# Fitting a nanobody to a cupin barrel

The surface this nanobody covers is largely hydrophobic, a stretch of β-strands and neighbouring loops rich in aromatic and aliphatic side chains. It belongs to a Cupin 2 conserved barrel domain protein from Caldicellulosiruptor.

Target sequence: MPKRNIKEEPVMFGDPGFSSWGIAYYKKGQKNIVERHTHDCDEYYFVLEGKLKVTSEDKEYILEKGDMLWTKMGDFHEIVEALEDTTMFWLEGPLMGKRRKGHQYEL

Starting nanobody: EVQLVESGGGLVQAGESLRLSCAASGSISDALLAGWYRQPPGKQREGVAAILIFGVKIYAESVKGRFAISKANAKNTVYLQMNSLRPEDTAVYYCKVFLGLRQYWGQGTQVTVSS

The predicted pose of the binder on its target:
């Protein structure tokens, strides 16, 4: 399942060779933050503060502080709306193929 | 600025254990990631284990059940307990910390596992 409650699932097995990472800030009420898309890598979202509505494989999830989203390579995902002022830590796993110019999260 | 110094490497026999330490020159309590990476002879550096925010741990499949990562914030130190070592674990092991939007690396410690 793409949404994980970190207190319930604190250990993962994957590839810790992250290719990029960053911190994104969203204001309450900001919508259509990241359109539905896919990547040639895994992605990990960690909500540090706030509340964020996202989709993964067309299912909707609400992420709060202490939640993460793990979208595997090829999964469609979307950041729909910031339900509160939100701070999110994100990482991307190794890229499969060509280097790409990634999205930078806006402040 | 944070400096990272790895220690605890050495030469051991297959099946034995080692504990690596990564001492940071400053606080790592707020690190978003602290982890261990390794470069086997003639290969590119690869991820071994990481502690992410909220205490989430991620391990490479190749070390599943054998290695355990931990972080002692009071000592500004990240550890890697390596059990049931195999010759393929031979590598230079590097500590990495992501803190304050910056990535910090140590200089590495050699681990050699003989058959």
């Amino acid at each position: 399942m793409p949404k994980r409650n970190i207190k319930e699932e604190p250990v993962m097995f994957g590839d810790p060779g992250f290719s990029s990472w960053g911190i994104a800030y969203y204001k309450k009420g900001q919508k259509n933050i990241v359109e539905r898309h896919t990547h040639d890598c895994d992605e990990y979202y960690f909500v540090l503060e706030g509340k964020l509505k996202v989709t993964s494989e067309d299912k909707e999830y609400i992420l709060e502080k202490g939640d993460m989203l793990w979208t595997k390579m090829g999964d469609f995902h979307e950041i729909v709306e910031a339900l509160e002022d939100t701070t999110m830590f994100w990482l991307e796993g190794p890229l499969m193929g060509k280097r790409r110019k990634g999205h930078q999260y806006e402040l | 600025e944070v400096q990272l110094v790895e220690s605890g490497g050495g030469l051991v026999q297959a099946g034995e254990s080692l504990r690596l330490s990564c001492a940071a020159s400053g606080s790592i309590s707020d690190a978003l990631l602290a982890g261990w990476y390794r470069q086997p002879p003639g290969k590119q550096r690869e991820g071994v284990a990481a502690i992410l925010i909220f205490g989430v741990k991620i391990y490479a499949e190749s070390v599943k059940g054998r290695f355990a990562i931990s972080k002692a914030n009071a000592k500004n130190t990240v550890y890697l307990q390596m059990n049931s070592l195999r010759p393929e674990d031979t590598a230079v092991y590097y500590c990495k910390v992501f803190l304050g939007l910056r990535q910090y690396w140590g200089q590495g410690t050699q681990v050699t596992v003989s058959s």

Numbering runs sequentially along each chain, without an antibody scheme. All structures here are computed, and every verdict on binding is a prediction drawn from them, not a measurement. Each mutant is made from and compared with the baseline, the best design so far.

## CDR2 and its flanking loops

If I53R and Y59E were adopted, would they be worth keeping? No, predicted binding declines sharply. In the baseline, binder I53 rests on target F46 and L48, while binder Y59 lies against target V11 and F13 and forms backbone hydrogen bonds with target M12 and G14. The mutant cannot be placed reliably, plausibly because these hydrophobic patches tolerate charge poorly.

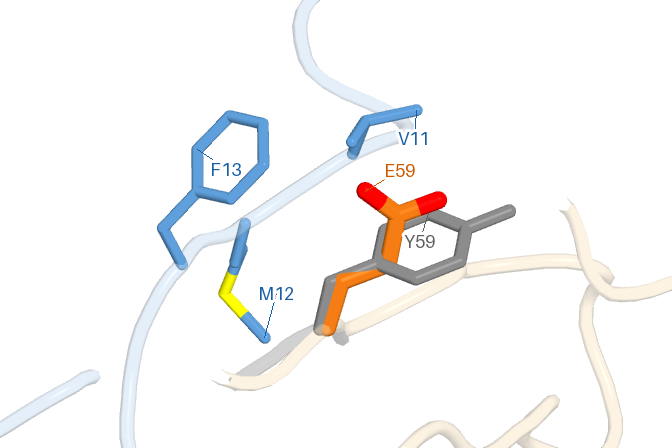
Y59E overlaid on the baseline pose, with the old side chain gray, the new one orange and target V11, M12 and F13 blue. Only one of the repeated predictions is pictured each time, with dashes for its possible hydrogen bonds; a bond that most other predictions lack is treated as absent in the text.

After L52V and Q103Y, does binding go down? Yes, it is predicted to fall, so the baseline stays. Binder L52 reaches target F18, F46 and L91, and binder Q103 touches target W21. Valine may be too short to span that hydrophobic cluster, but the mutant's pose is uncertain and either swap could be responsible.

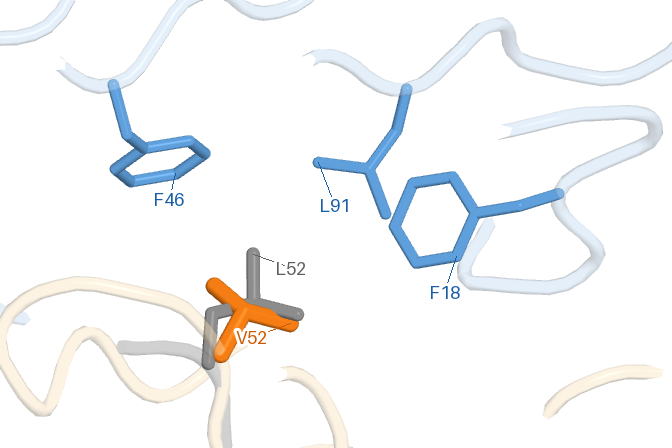
L52V overlaid on the baseline pose beside target F18, F46 and L91.

Do A50T and F98V raise, lower or preserve binding? They raise predicted binding, and both join the baseline. Binder A50 only grazes target P16, whereas threonine settles against target P16 and F18. Binder V98 keeps the phenylalanine's contact with target W21 but gives up target F89. Better filling beside the target loop may explain the gain, though neither swap is tested alone.

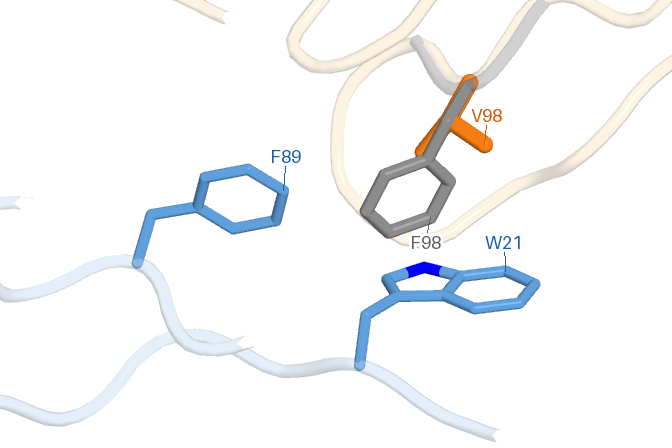
F98V beside target W21 and F89.

Do L32R and L33G make this a weaker binder? Yes, a far weaker one by prediction, and both are dropped. In CDR1, L32 covers target I23 and F89, and L33 meets target F18. No dependable pose emerges for the mutant. Arginine brings charge to a greasy surface and glycine removes a side chain, so either could spoil the packing.

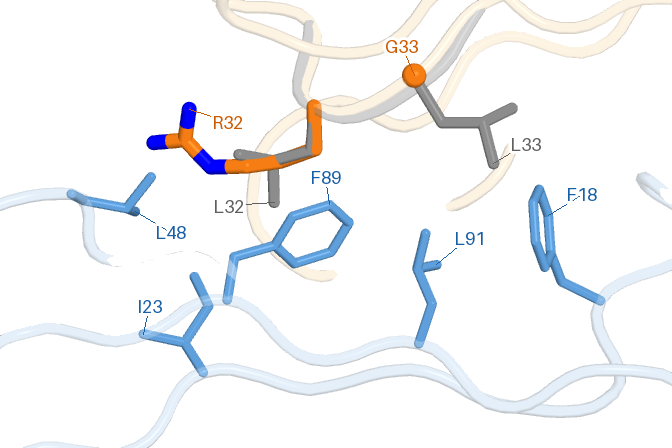
L32R and L33G overlaid on the baseline pose near target F18, I23, L48, F89 and L91.

Would F54G and Q103D be worth keeping? Not especially; predicted binding barely changes, and the baseline stands. Binder F54 spreads over target I6, V47, L48, K65 and G66, while glycine merely brushes I6. Binder position 103 touches target W21 either way. The contacts do not explain why losing so much packing costs so little.

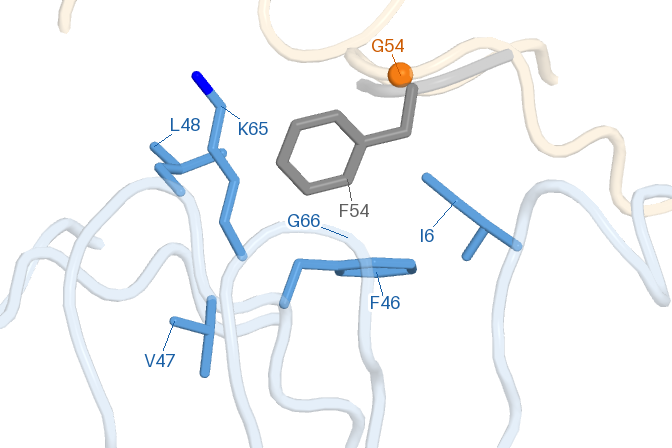
F54G with target I6, F46, V47, L48, K65 and G66.

After L32A and I58W, does binding go down? Yes, predicted binding drops steeply, and neither is kept. Binder L32 lies on target I23 and F89, and binder I58 fits among target M12, F18 and Y44. The mutant has no trustworthy placement. Alanine may leave a gap at one site, while tryptophan may crowd the other.

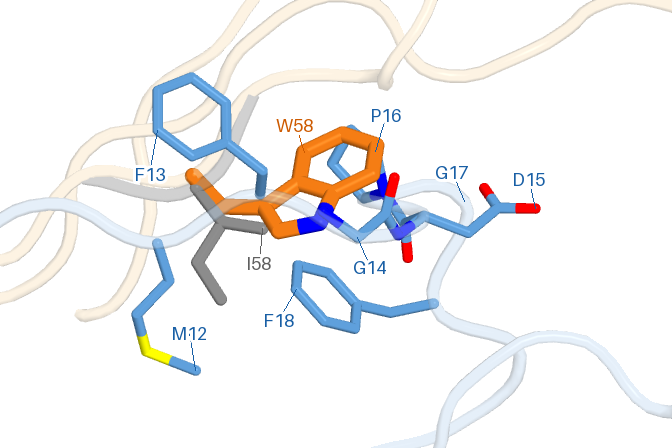
I58W overlaid on the baseline pose along the target stretch from M12 to F18.

## The centre of CDR2

Do L52Y and V56E raise, lower or preserve binding? They lower predicted binding greatly and are discarded. Binder L52 sits among target F18, F46 and L91, and binder V56 among target I6, P10, M12 and F46. The mutant's pose is unresolved, but a bulky phenol and a carboxylate both seem ill suited to such nonpolar surroundings.

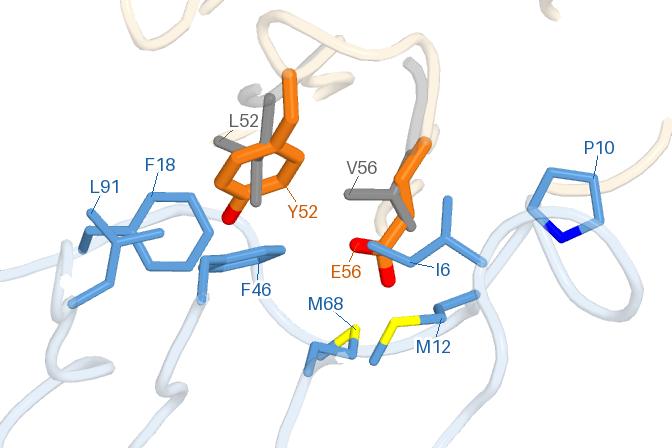
L52Y and V56E overlaid on the baseline pose with target I6, P10, M12, F18, F46, M68 and L91.

Do I53P and K57I weaken the binder? No, it is predicted to be far stronger, and this mutant becomes the baseline. Binder P53 touches target F46, L48 and F89, just as isoleucine does, and binder I57 retains the backbone hydrogen bonds to target P10 and M12. Nearby, binder V56 trades target P10 and M12 for M68, and binder I58 gains target P16.

These contacts do not readily account for so large a gain. Proline restricts the backbone and isoleucine favors an extended strand, so the pair may help hold CDR2 in its bound shape.

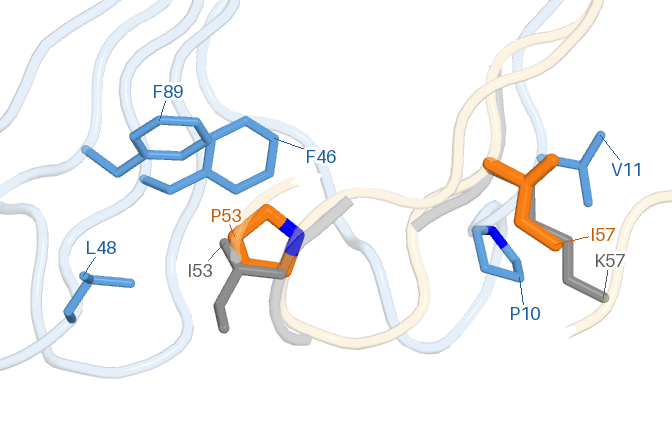
I53P and K57I with target P10, V11, F46, L48 and F89.

If V56L were adopted, would it be worth keeping? No, computed binding declines, so valine stays. Both side chains meet target F46 and M68, but leucine exchanges target I6 for Y44, and binder L33 loses target F18. Since both are hydrophobic, size or branching is the likely difficulty.

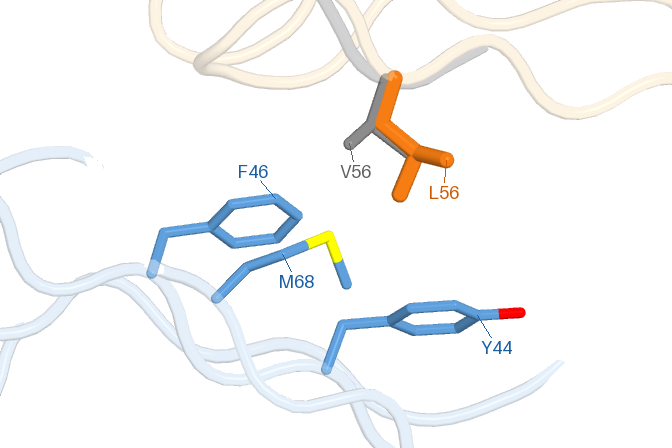
V56L beside target Y44, F46 and M68, with the old binder laid onto the new pose.

After V56T and K96T, does binding go down? No, it stays about level in the prediction, and the baseline is unchanged. Binder T56 keeps target F46 but loses I6 and M68, and binder position 96 gives up a faint touch on target W21. Meanwhile, binder Y37 gains contact with target G17 and a hydrogen bond to the backbone of target F18, which may offset the losses.

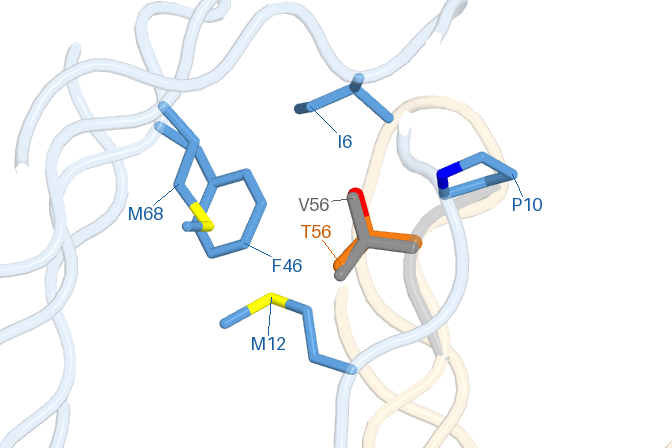
V56T with target I6, P10, M12, F46 and M68.

## Across the target's strands

Do L32F and I58E raise, lower or preserve binding? They lower predicted binding severely, and neither carries forward. Binder L32 now contacts target I23, L48 and F89, while binder I58 nestles against target M12, G14, P16, F18 and Y44. The mutant finds no convincing pose. Burying glutamate is a plausible penalty, though the larger ring at position 32 may also fit badly.

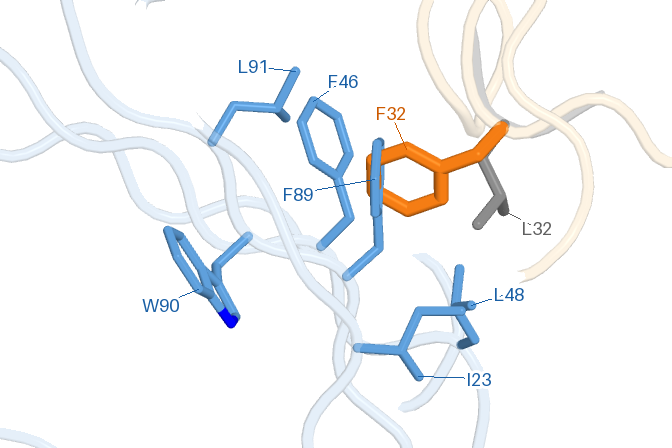
L32F overlaid on the baseline pose near target I23, F46, L48, F89, W90 and L91.

Do P53I and Q103D make a weaker binder? Not weaker, just about equivalent by prediction, so the baseline holds. Binder I53 keeps target F46 and L48 but loses F89, and binder I58 loses target M12. Binder D103 still rests on target W21. Either both swaps matter little or their effects cancel.

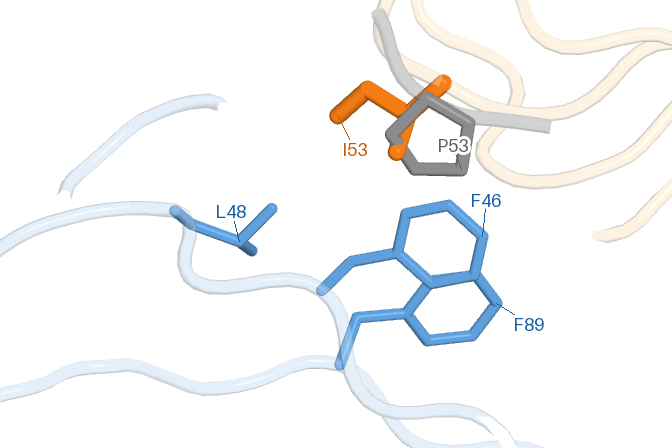
P53I beside target F46, L48 and F89.

Would F54V be worth keeping? No, predicted binding declines sharply. The binder's phenylalanine covers target I6, F46, V47, L48, G66 and D67, while valine reaches only I6 and G66. Lost packing is the natural inference, yet the even smaller glycine is tolerated here alongside Q103D. Glycine's flexibility or its partner swap may compensate, so size alone is an incomplete explanation.

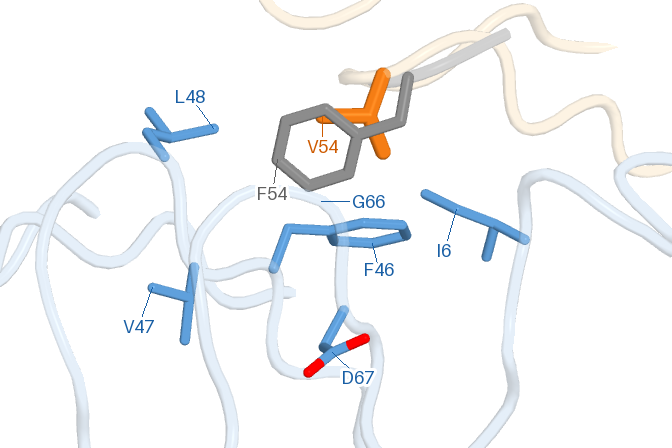
F54V with target I6, F46, V47, L48, G66 and D67.

## CDR3 and the aromatic contacts

After Q103D alone, does binding go down? No, predicted binding goes up instead, and the swap enters the baseline. Aspartate keeps glutamine's packing against target W21 and adds a hydrogen bond to it, plausibly because a carboxylate is a good acceptor for the indole NH. This hints that Q103D masks a cost of F54G and P53I, although neither of those mutants shows the bond.

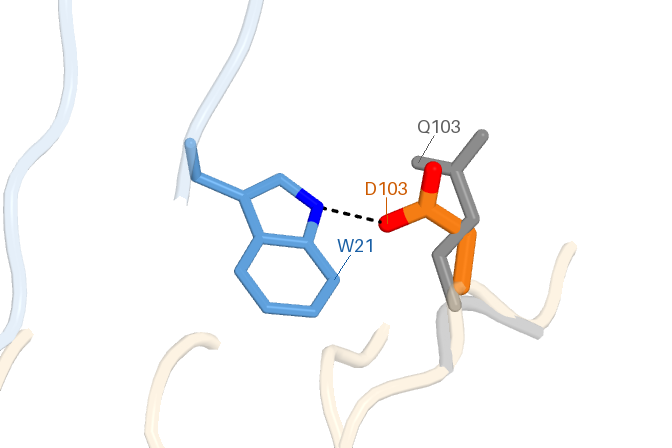
Q103D beside target W21.

Do L52F and D103G raise, lower or preserve binding? They lower modelled binding greatly and are set aside. Binder F52 holds target F46 and L91 but loses F18, while binder G103 forfeits the hydrogen bond and most of the contact with target W21. Contacts around target P16 also rearrange. The damage may come from either site or both.

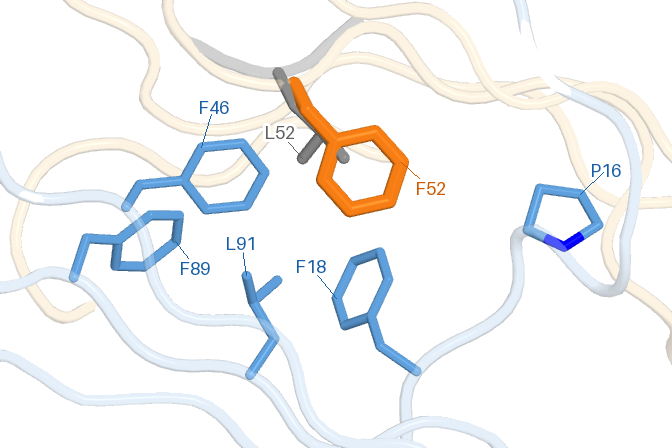
L52F with target P16, F18, F46, F89 and L91.

Do F54Y and Y59F make this a weaker binder? Yes, a far weaker one by prediction, so the baseline remains. Binder Y54 gains hydrogen bonds to the backbone of target V47 and G66 but stops touching target I6 and L48. Binder F59 makes no lasting contact, losing the packing on target V11 and F13 and the backbone bonds to target M12 and G14. Binder E61 also releases target F13 and G14. Adding one hydroxyl and removing another apparently unseats this edge, though the two effects cannot be separated.

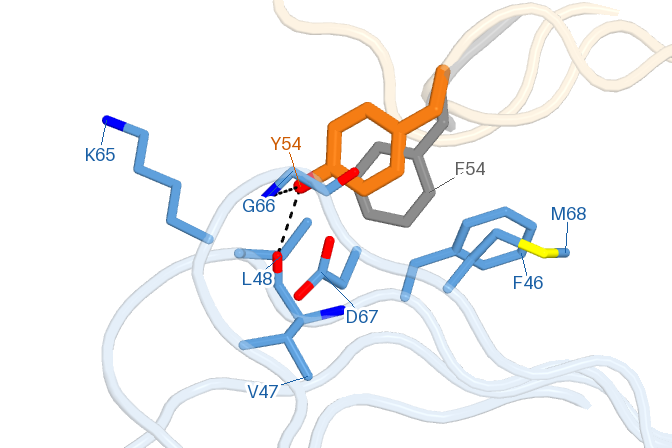
F54Y near target F46 to L48 and K65 to M68, with the old binder laid onto the new pose.

## The whole interface

The best design carries A50T, I53P, K57I, F98V and Q103D. It has a confidently modelled interface and is predicted to bind far better than the starting nanobody.

Final sequence: EVQLVESGGGLVQAGESLRLSCAASGSISDALLAGWYRQPPGKQREGVATILPFGVIIYAESVKGRFAISKANAKNTVYLQMNSLRPEDTAVYYCKVVLGLRDYWGQGTQVTVSS

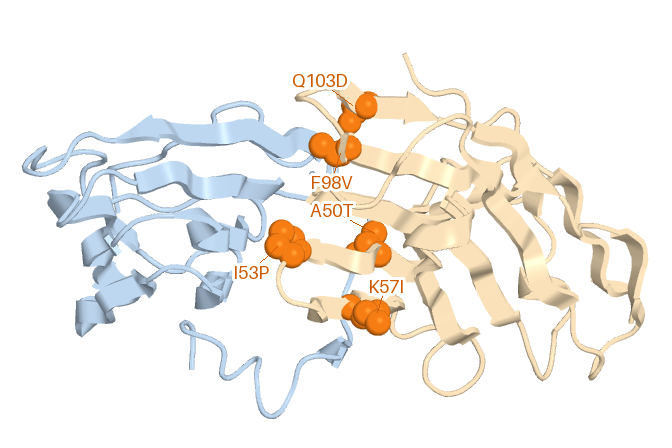
The final complex, with the target pale blue, the binder pale orange and side chains that differ from the start as orange spheres.

The predictions favor a closely fitted hydrophobic CDR2, with binder L52, P53, F54 and V56 gathered around target F46. Leucine suits position 52, phenylalanine 54 and a small branched residue 56, while proline at 53 is favored together with isoleucine at 57. Alongside, the backbones of binder I57 and Y59 pair with target P10, M12 and G14, and binder I58 and Y59 add side-chain packing.

Around this centre, the models favor the binder's leucines at 32 and 33, the combination of T50 and V98, and an aspartate at 103 that can hydrogen-bond to target W21. They argue against valine at 54 and leucine at 56. On the less direct evidence of paired swaps, they also discourage charges on the hydrophobic patches, aromatic bulk at 32, 52 or 58, and changes that loosen the backbone pairing.